# Designing a minibinder for a strand edge and its flanking helices

An exposed β-strand edge poses a double chemical problem. Its backbone offers hydrogen bonds that demand precise alignment, while the surrounding side chains mix greasy surfaces with charged groups that are costly to take out of water. Here that site belongs to a bacterial L-2,4-diaminobutyric acid acetyltransferase, and its partner is an 83-residue minibinder.

Target sequence: MIARCPPLDANSAYCNLLQCTHFAESCVVAEHRGEVAGWVSGYRPPSEPESFFVWQVAVSPAARGHRLAGRMIEALLERPAAAGVTHLITTVTDDNHASWALFEGLARRWNASLTKSALFERDTHFAGAHATEWQARIGPLPR

Starting binder: DGITLFFVETGFLVRNAAGDELLVIFARSRERGIDRYLVVINREPADGSPPTISPVNLPEDEFRAVRRRARRAARDNLPFSPR

Here is the predicted structure of the unmutated complex.
Amino acid sequence: MIARCPPLDANSAYCNLLQCTHFAESCVVAEHRGEVAGWVSGYRPPSEPESFFVWQVAVSPAARGHRLAGRMIEALLERPAAAGVTHLITTVTDDNHASWALFEGLARRWNASLTKSALFERDTHFAGAHATEWQARIGPLPR
Amino acid sequence: DGITLFFVETGFLVRNAAGDELLVIFARSRERGIDRYLVVINREPADGSPPTISPVNLPEDEFRAVRRRARRAARDNLPFSPR
């Protein structure tokens, strides 16, 4: 739906430039049948370098049925820049059922624990302007 | 199944001759024999259309030349054409 270019539809040009500059090694684009079909951006938090934070995930509706989001994330985790990563983290709002399904599915596939905790709260961090962002932490990752 | 992954190298924000704002992403695949991948994203088309995303496959020498032009265009605020 907003899968045409969700990272760019929802983000400033500045954010996209940072992803392509400082975080390029943790970003990937997918092509399917001559079209852009997917995007993942992420990074390793400086304060928690054993974790890989998944920032944005987008999959074209036409590319459904290929496990594309999971495959993009797995491909990023296999890169040299991800050496030493033991956990995947992300933030998700409660109503983002597609994202929860993705990450719960990855945890199951990897036979890993998924823990959920409030990271950025609606009332304290966003003053009511944005839903709580829950951290999903998945790991340890398979060897 | 026909899916290829391209890992990002760099990107630039540039404008074409019509004044459209373009995000140009340069990426490569780690698969053997696989091409350089340039994605052109027209974030705000002047005709009121939704944002568009266009892959552009280029030979290696053209890919590098286009990347140099894009860097210069972004730095110097010059018009840019992906082709």
């Amino acid at each position: 739906m907003i899968a045409r270019c969700p990272p760019l539809d929802a983000n400033s040009a500045y954010c996209n430039l940072l992803q392509c500059t400082h975080f390029a090694e943790s970003c990937v684009v997918a092509e399917h049948r001559g079209e852009v079909a997917g995007w993942v951006s992420g990074y390793r938090p400086p304060s928690e370098p054993e974790s890989f934070f998944v920032w944005q995930v987008a999959v074209s509706p036409a590319a459904r049925g290929h496990r594309l989001a999971g495959r993009m994330i797995e491909a990023l985790l296999e890169r040299p820049a991800a050496a030493g990563v033991t956990h995947l983290i992300t933030t998700v709002t409660d109503d983002n059922h597609a994202s929860w399904a993705l990450f719960e599915g990855l945890a199951r596939r990897w036979n890993a624990s998924l823990t959920k905790s409030a990271l950025f709260e609606r009332d304290t961090h966003f003053a009511g302007a944005h839903a709580t962002e829950w951290q999903a932490r998945i790991g340890p990752l398979p060897r | 199944d026909g899916i290829t992954l391209f890992f990002v190298e760099t990107g630039f924000l540039v404008r074409n001759a019509a004044g459209d704002e373009l995000l140009v992403i340069f990426a490569r695949s780690r698969e053997r024999g696989i091409d350089r991948y340039l994605v052109v994203i027209n974030r705000e088309p002047a005709d009121g259309s939704p944002p568009t995303i266009s892959p552009v496959n280029l030979p290696e020498d053209e890919f590098r030349a286009v990347r140099r032009r894009a860097r210069r265009a972004a730095r110097d605020n010059l018009p840019f054409s992906p082709r």

None of these binders has been made or assayed, so every structure and binding effect is a prediction.

At the start, the binder's first strand pairs with the target backbone at Cys27, Val29 and Glu31, and its other strands cover the adjoining surface. Each step edits the incumbent, the best design so far, and edits are discarded unless described as kept. Target residues are identified as such; all others are the binder's.

## Glu9→His and Leu13→Phe

On the first strand, Glu9 grazes target Cys20 and Ala24, while Leu13 rests against target Ala13 and Leu17. What happens when histidine and phenylalanine replace them?

The modelled interface deteriorates sharply. No reliable binding arrangement emerges, so there are no new contacts to show which edit is responsible.

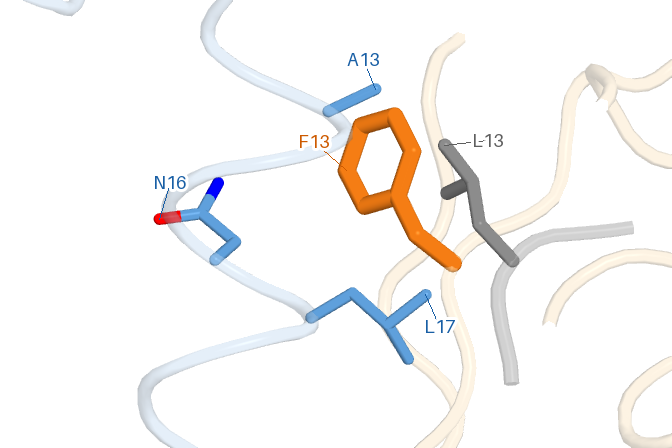
Leu13→Phe, with the old side chain gray, the new one orange, and target Ala13, Asn16 and Leu17 blue. Only one of the repeated predictions is pictured each time, with dashes for its possible hydrogen bonds; only those that persist from model to model count as bonds in the text.

## Phe6→Met and Leu13→Lys

Phe6 pairs its backbone with target Val29 and leans on target Glu31; Leu13 meets the target helix at Ala13 and Leu17. How do methionine and lysine compare?

They are predicted to weaken binding greatly. Met6 preserves the pairing, but Lys13 hardly reaches the helix, and Val8 loses its backbone bond to target Cys27. A charge plausibly suits this nonpolar patch poorly, though methionine may share the blame.

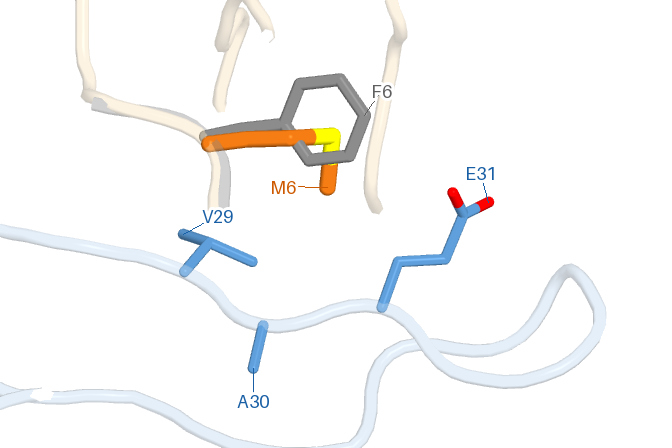
Phe6→Met beside target Val29, Ala30 and Glu31.

## Gly2→Asp and Pro55→Asn

Gly2, in the opening loop, skims target Glu31, His32 and Arg33. Pro55, on the fourth strand, lies against target Val36. What do aspartate and asparagine bring?

The modelled interface improves greatly, and both edits are kept. Asp2 contacts target Arg33 and pairs with its backbone. Asn55 still touches target Val36 and hydrogen-bonds to target Glu31 and the backbone of target Gly34. Arg36 and Asn57 also engage target Glu31. Asparagine supplies hydrogen-bond donors that proline lacks, which may help, but this step cannot divide the credit.

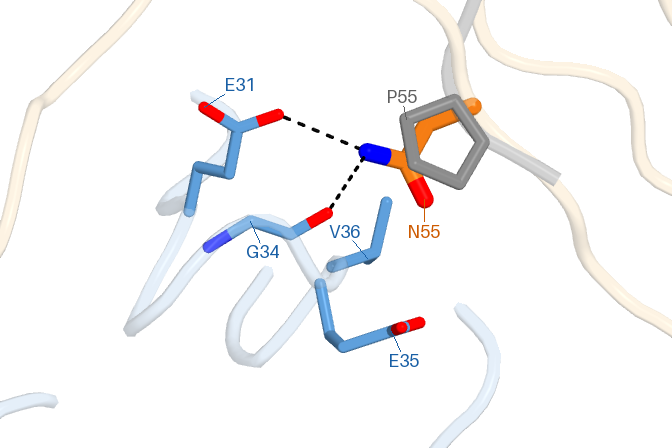
Pro55→Asn with target Glu31, Gly34, Glu35 and Val36.

## Leu5→Ser and Leu23→Arg

Leu5 nestles against target Ala30 and Met72, and second-strand Leu23 touches target Leu8. What follows from substituting serine and arginine?

The pair is predicted to be severely damaging. Arg23 hydrogen-bonds to target Asn16 and the backbone of target Asn11, but Ser5 makes only glancing contact. The new bonds probably cannot repay the loss of buried hydrocarbon.

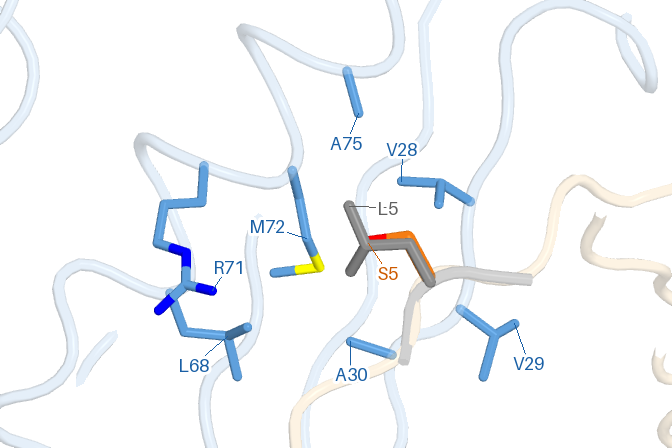
Leu5→Ser amid target Val28, Ala30, Leu68 and Met72.

## Glu9→Thr and Glu21→Tyr

Glu9 brushes target Cys20 and Ala24, and second-strand Glu21 just reaches target Ala13. How does the design fare with threonine and tyrosine?

It is far inferior by the score. Thr9 remains peripheral, Tyr21 finds no lasting partner, and Asn57 loses its bond to target Glu31. Contacts at the edited positions do not explain so large a decline.

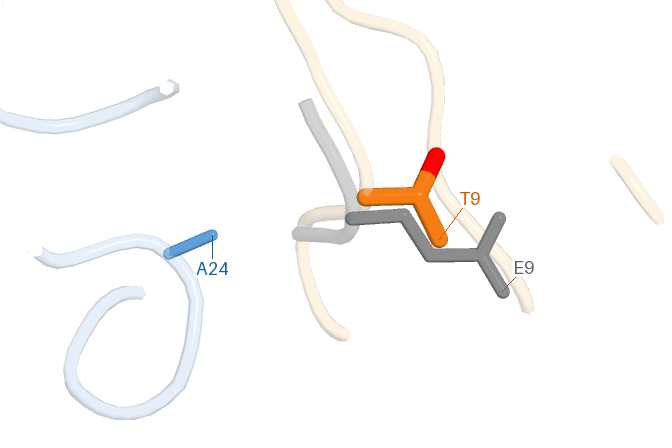
Glu9→Thr near target Ala24.

## Asp2→Ser and Phe6→Met

Asp2 pairs with target Arg33, while Phe6 pairs with target Val29 and covers target Glu31. What changes with serine and methionine?

Binding is predicted to weaken. Both backbone pairings survive, and Ser2 adds a hydrogen bond to the backbone of target Arg33, but Met6 leaves target Glu31. Losing the flat aromatic ring may matter, although its effect is not isolated.

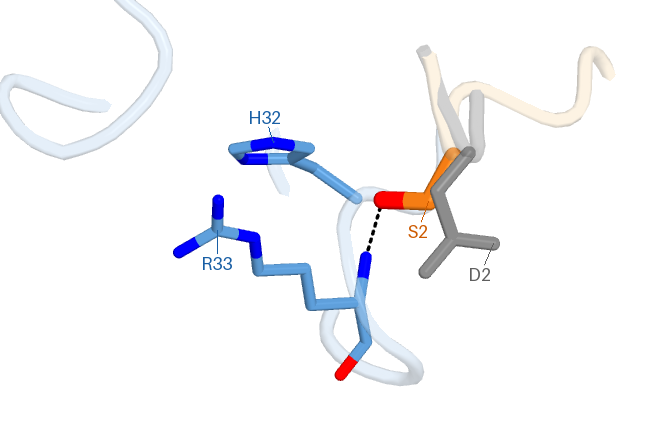
Asp2→Ser beside target His32 and Arg33.

## Leu13→Asn and Glu21→Phe

Leu13 covers target Ala13 and Leu17, with Glu21 at the fringe of that patch. What if the first becomes polar and the second aromatic?

The modelled interface deteriorates greatly. Asn13 touches target Leu17 and Phe21 takes over target Ala13, while Arg36 and Asn57 release target Glu31. A neighbouring ring may be a poor substitute for leucine's fit, or the lost polar links may be responsible.

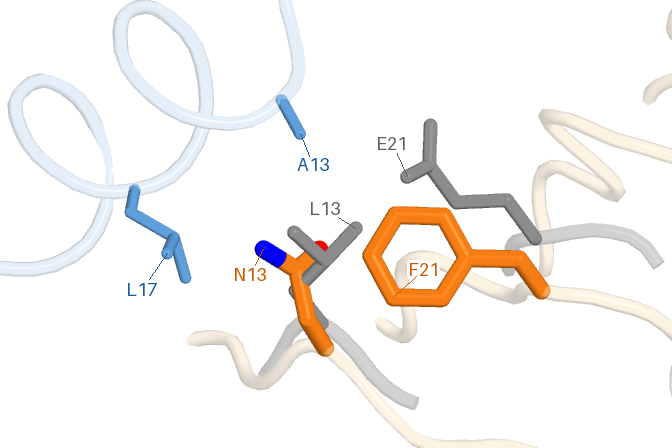
Leu13→Asn and Glu21→Phe with target Ala13 and Leu17.

## Glu9→Tyr and Arg36→Lys

Glu9 lies loosely by target Cys20 and Ala24, and third-strand Arg36 forms a salt bridge with target Glu31. Where do tyrosine and lysine leave the design?

They are predicted to be highly damaging. Tyr9 stays marginal and Lys36 retains the bridge, but Asn55 loses its bonds to target Glu31 and Gly34. Conserving a charge apparently does not guarantee that the surrounding network survives.

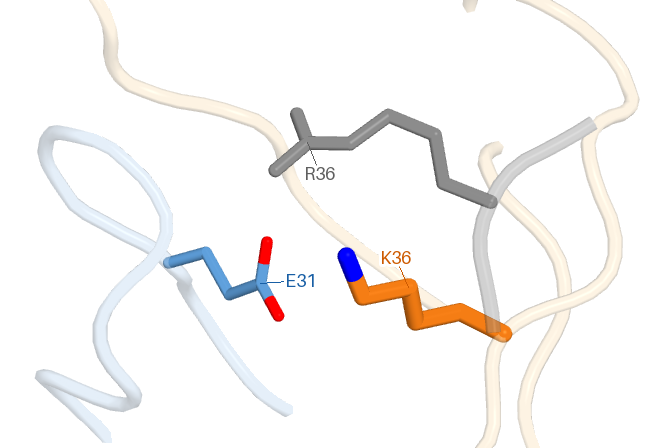
Arg36→Lys near target Glu31, with the old binder laid onto the new pose.

## Ile3→Tyr and Leu5→Gly

Ile3 sits against target His32, His66 and Leu68, and Leu5 against target Ala30 and Met72. What comes of enlarging one and removing the other's side chain?

The result is far inferior by the score. Tyr3 reaches target Ala30, Leu68, Arg71 and Met72, while Gly5 scarcely meets the target. Tyrosine seems unable to replace leucine from a different position, and flexible glycine may also loosen the strand.

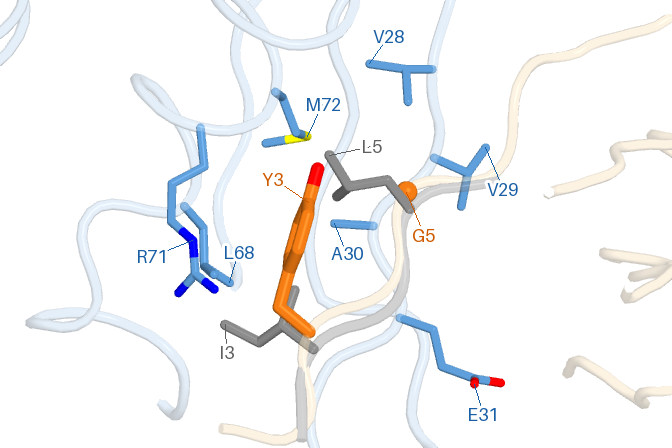
Ile3→Tyr and Leu5→Gly among target Val28, Ala30, Leu68, Arg71 and Met72.

## Leu5→Trp and Thr10→Met

Leu5 contacts target Ala30 and Met72; farther along the strand, Thr10 grazes target Cys20 and Thr21. How do larger side chains fare?

They are predicted to weaken binding. Trp5 spreads onto target Val28, Leu68, Arg71 and Ala75 as well, Met10 stays peripheral, and Asp2 loses target Arg33. The bulky ring may displace the opening loop, so wider contact need not mean better fit.

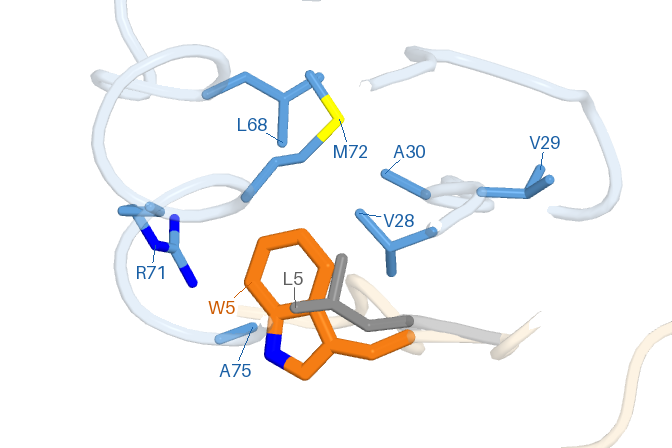
Leu5→Trp amid target Val28, Ala30, Leu68, Arg71, Met72 and Ala75.

## Ile3→Val and Val8→Ala

Ile3 touches target His32, His66 and Leu68, while Val8 sits among target Cys20, Ala24, Cys27 and Trp39. What does trimming both do?

The modelled interface deteriorates. Val3 exchanges target His66 for Arg71. Ala8 holds only target Cys27, with its backbone bond intact. The likely cost is an underfilled hydrophobic pocket.

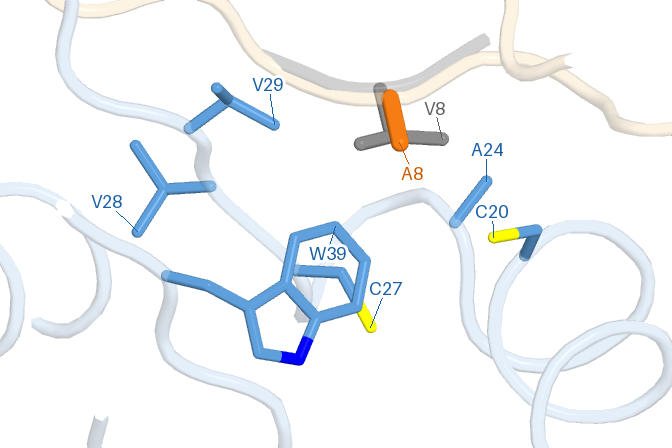
Val8→Ala with target Cys20, Ala24, Cys27 and Trp39.

## Asp2→Gly and Asn42→Asp

Asp2 pairs with target Arg33, and third-strand Asn42 touches target Leu8. What is the effect of glycine and aspartate here?

The edits are predicted to be tolerated, leaving the design about level, and the incumbent stays. Gly2 loses the pairing and Asp42 has no stable partner. This suggests that Asn55, rather than Asp2, supplies most of their earlier joint gain.

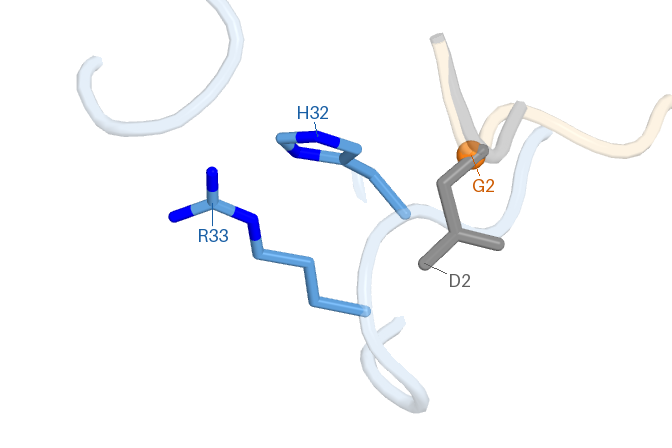
Asp2→Gly beside target His32 and Arg33.

## Asn42→Ser and Ala46→Pro

Asn42 meets target Leu8, whereas Ala46 occupies a loop without lasting target contact. How do serine and proline perform?

The modelled interface ranks about the same, and neither edit is kept. Neither new residue holds the target, so asparagine's contact with target Leu8 appears to be worth little.

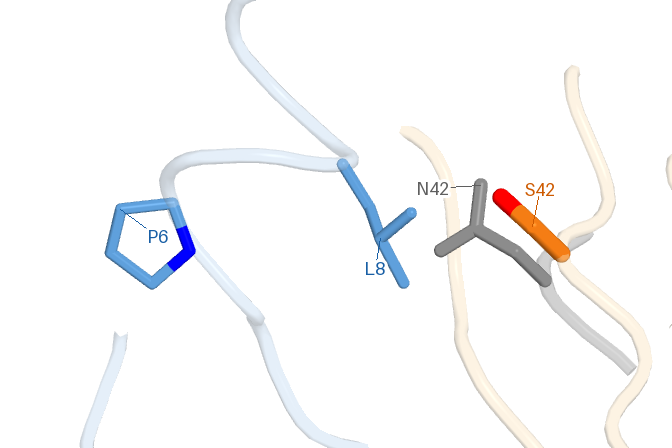
Asn42→Ser near target Pro6 and Leu8.

## Arg36→Tyr and Leu38→Phe

Arg36 bridges to target Glu31, and nearby Leu38 skims target Val29 and Glu31. What happens when both become aromatic?

The change is predicted to be damaging. Neither ring settles on the target, and Asn57 loses its bond to target Glu31. The salt bridge also vanishes in the two tolerated steps, so its loss alone is an unlikely explanation.

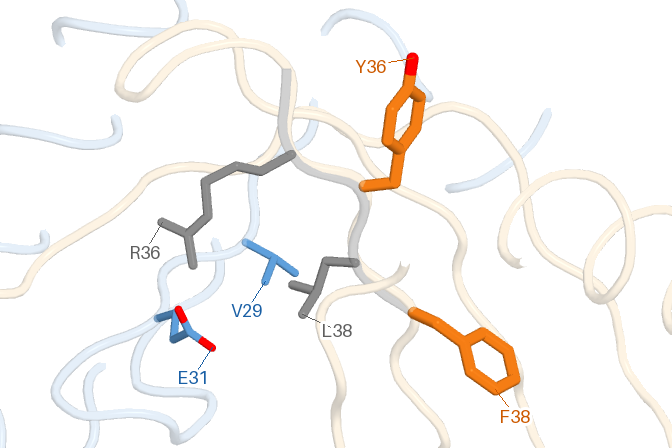
Arg36→Tyr and Leu38→Phe with target Val29 and Glu31.

## Phe7→Asn and Ile53→Met

Phe7 lies among target Val28, Ala75, Leu76 and Arg79; fourth-strand Ile53 touches target Val36. How do asparagine and methionine compare?

This design is inferior by the score. Asn7 hydrogen-bonds to target Arg79 but abandons the nonpolar partners, and Met53 shifts to target Cys5, Pro7 and Leu8. Val8 also loses its backbone bond, hinting that the phenyl ring helps seat the first strand.

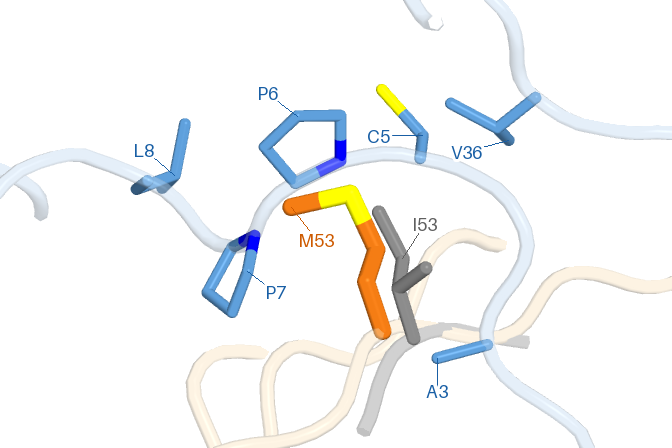
Ile53→Met among target Cys5, Pro7, Leu8 and Val36.

## Ile3→Val and Asn42→His

Ile3 rests on target His32, His66 and Leu68, and Asn42 on target Leu8. What results from valine and histidine?

They are predicted to strengthen binding, and both are kept. Val3 again trades target His66 for Arg71. His42 retains target Leu8 and hydrogen-bonds to target Asp9, while Pro51 and Thr52 gain contacts near the target's amino terminus. Histidine's ring plausibly suits this spot by offering both a contact surface and a donor.

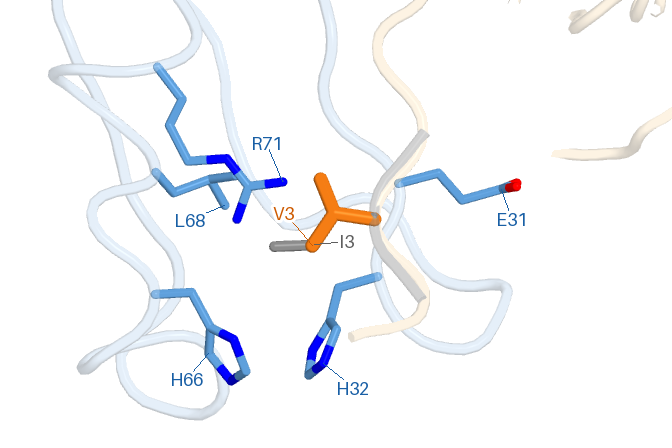
Ile3→Val with target His32, His66, Leu68 and Arg71.

## Val3→Tyr and Ile25→Leu

In the new incumbent, Val3 contacts target His32, Leu68 and Arg71, and second-strand Ile25 meets target Cys20. What do tyrosine and leucine change?

The modelled interface deteriorates. Tyr3 extends to target Ala37, Ala63 and His66, and Leu25 adds target Trp39. However, backbone bonds from Asp2 to target Arg33 and Gly11 to target Cys20 disappear, suggesting that the new shapes shift the strand.

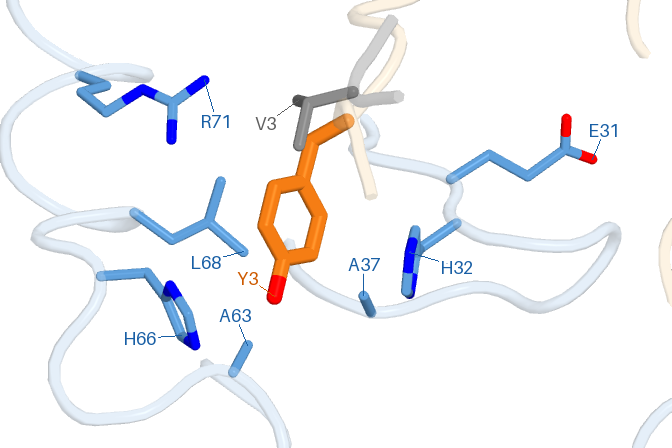
Val3→Tyr among target His32, Ala37, Ala63, His66 and Leu68.

## Phe12→Tyr and His42→Ser

First-strand Phe12 brushes target Leu17, while His42 engages target Leu8 and Asp9. How does the design respond to tyrosine and serine?

Binding is predicted to weaken. Tyr12 remains peripheral, Ser42 has no steady partner, and Pro51 slips from target Asp9. Losing histidine's reach is the likelier cause.

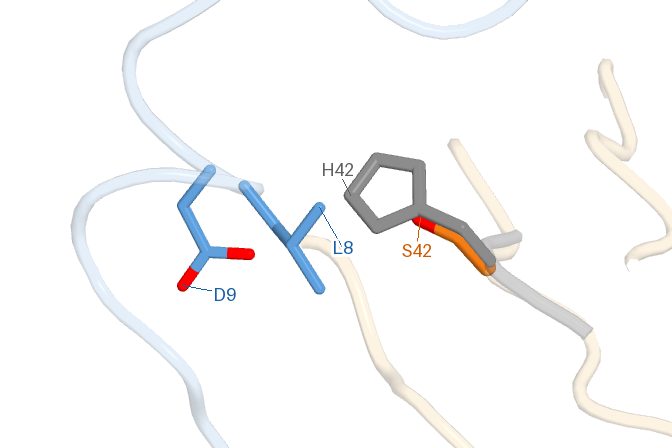
His42→Ser beside target Leu8 and Asp9.

## Asp2→Gly and His42→Asp

Asp2 pairs with target Arg33, and His42 spans target Leu8 and Asp9. What do glycine and aspartate do in this setting?

They are predicted to be damaging. Gly2 loses the pairing and Asp42 disengages. The same residues are tolerated when position 42 starts as asparagine, which points to the missing histidine contacts as the cost.

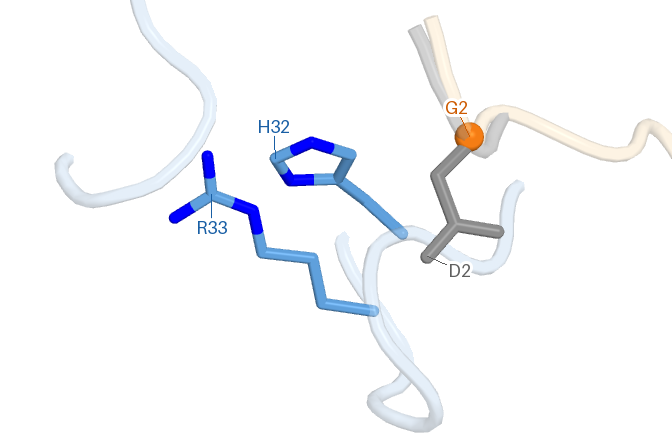
Asp2→Gly with target His32 and Arg33.

## The design with Gly2→Asp, Ile3→Val, Asn42→His and Pro55→Asn

The best design overall carries these four edits. It is far superior to the start by the score, and its interface is predicted with confidence.

Final binder: DDVTLFFVETGFLVRNAAGDELLVIFARSRERGIDRYLVVIHREPADGSPPTISNVNLPEDEFRAVRRRARRAARDNLPFSPR

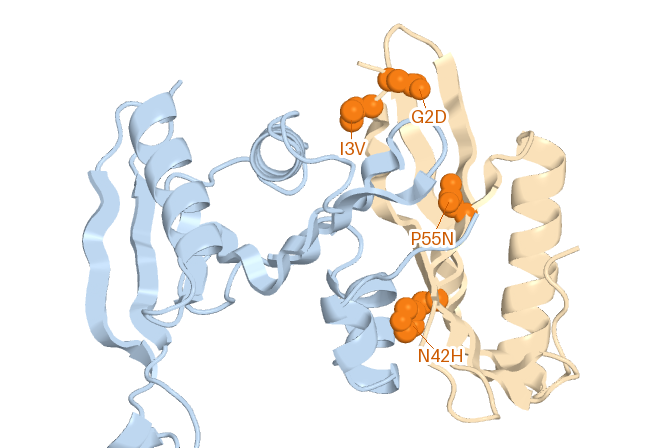
The final complex, with the target pale blue, the binder pale orange, and side chains that differ from the start as orange spheres.

What does this target want? Because the edits come in pairs, individual preferences remain inferences. The predictions favor a first strand whose backbone pairs with the target at binder positions 4, 6 and 8, supported by well-fitted hydrophobic side chains: valine or isoleucine at 3, leucine at 5 and 13, phenylalanine at 7 and valine at 8. Around that core, they favor hydrogen-bond donors facing acidic groups, with His42 at target Asp9 and Asn55 at target Glu31. Position 2 appears more forgiving.

The predictions discourage shrinking the anchors at 5, 7 and 8, making 13 polar, or forcing large rings into 3 and 5. They also favor leaving Phe6 and the peripheral Glu9 alone, since every design that alters either fares worse. Extra contacts are best avoided when they come at the expense of backbone pairing or the polar network around Asn55.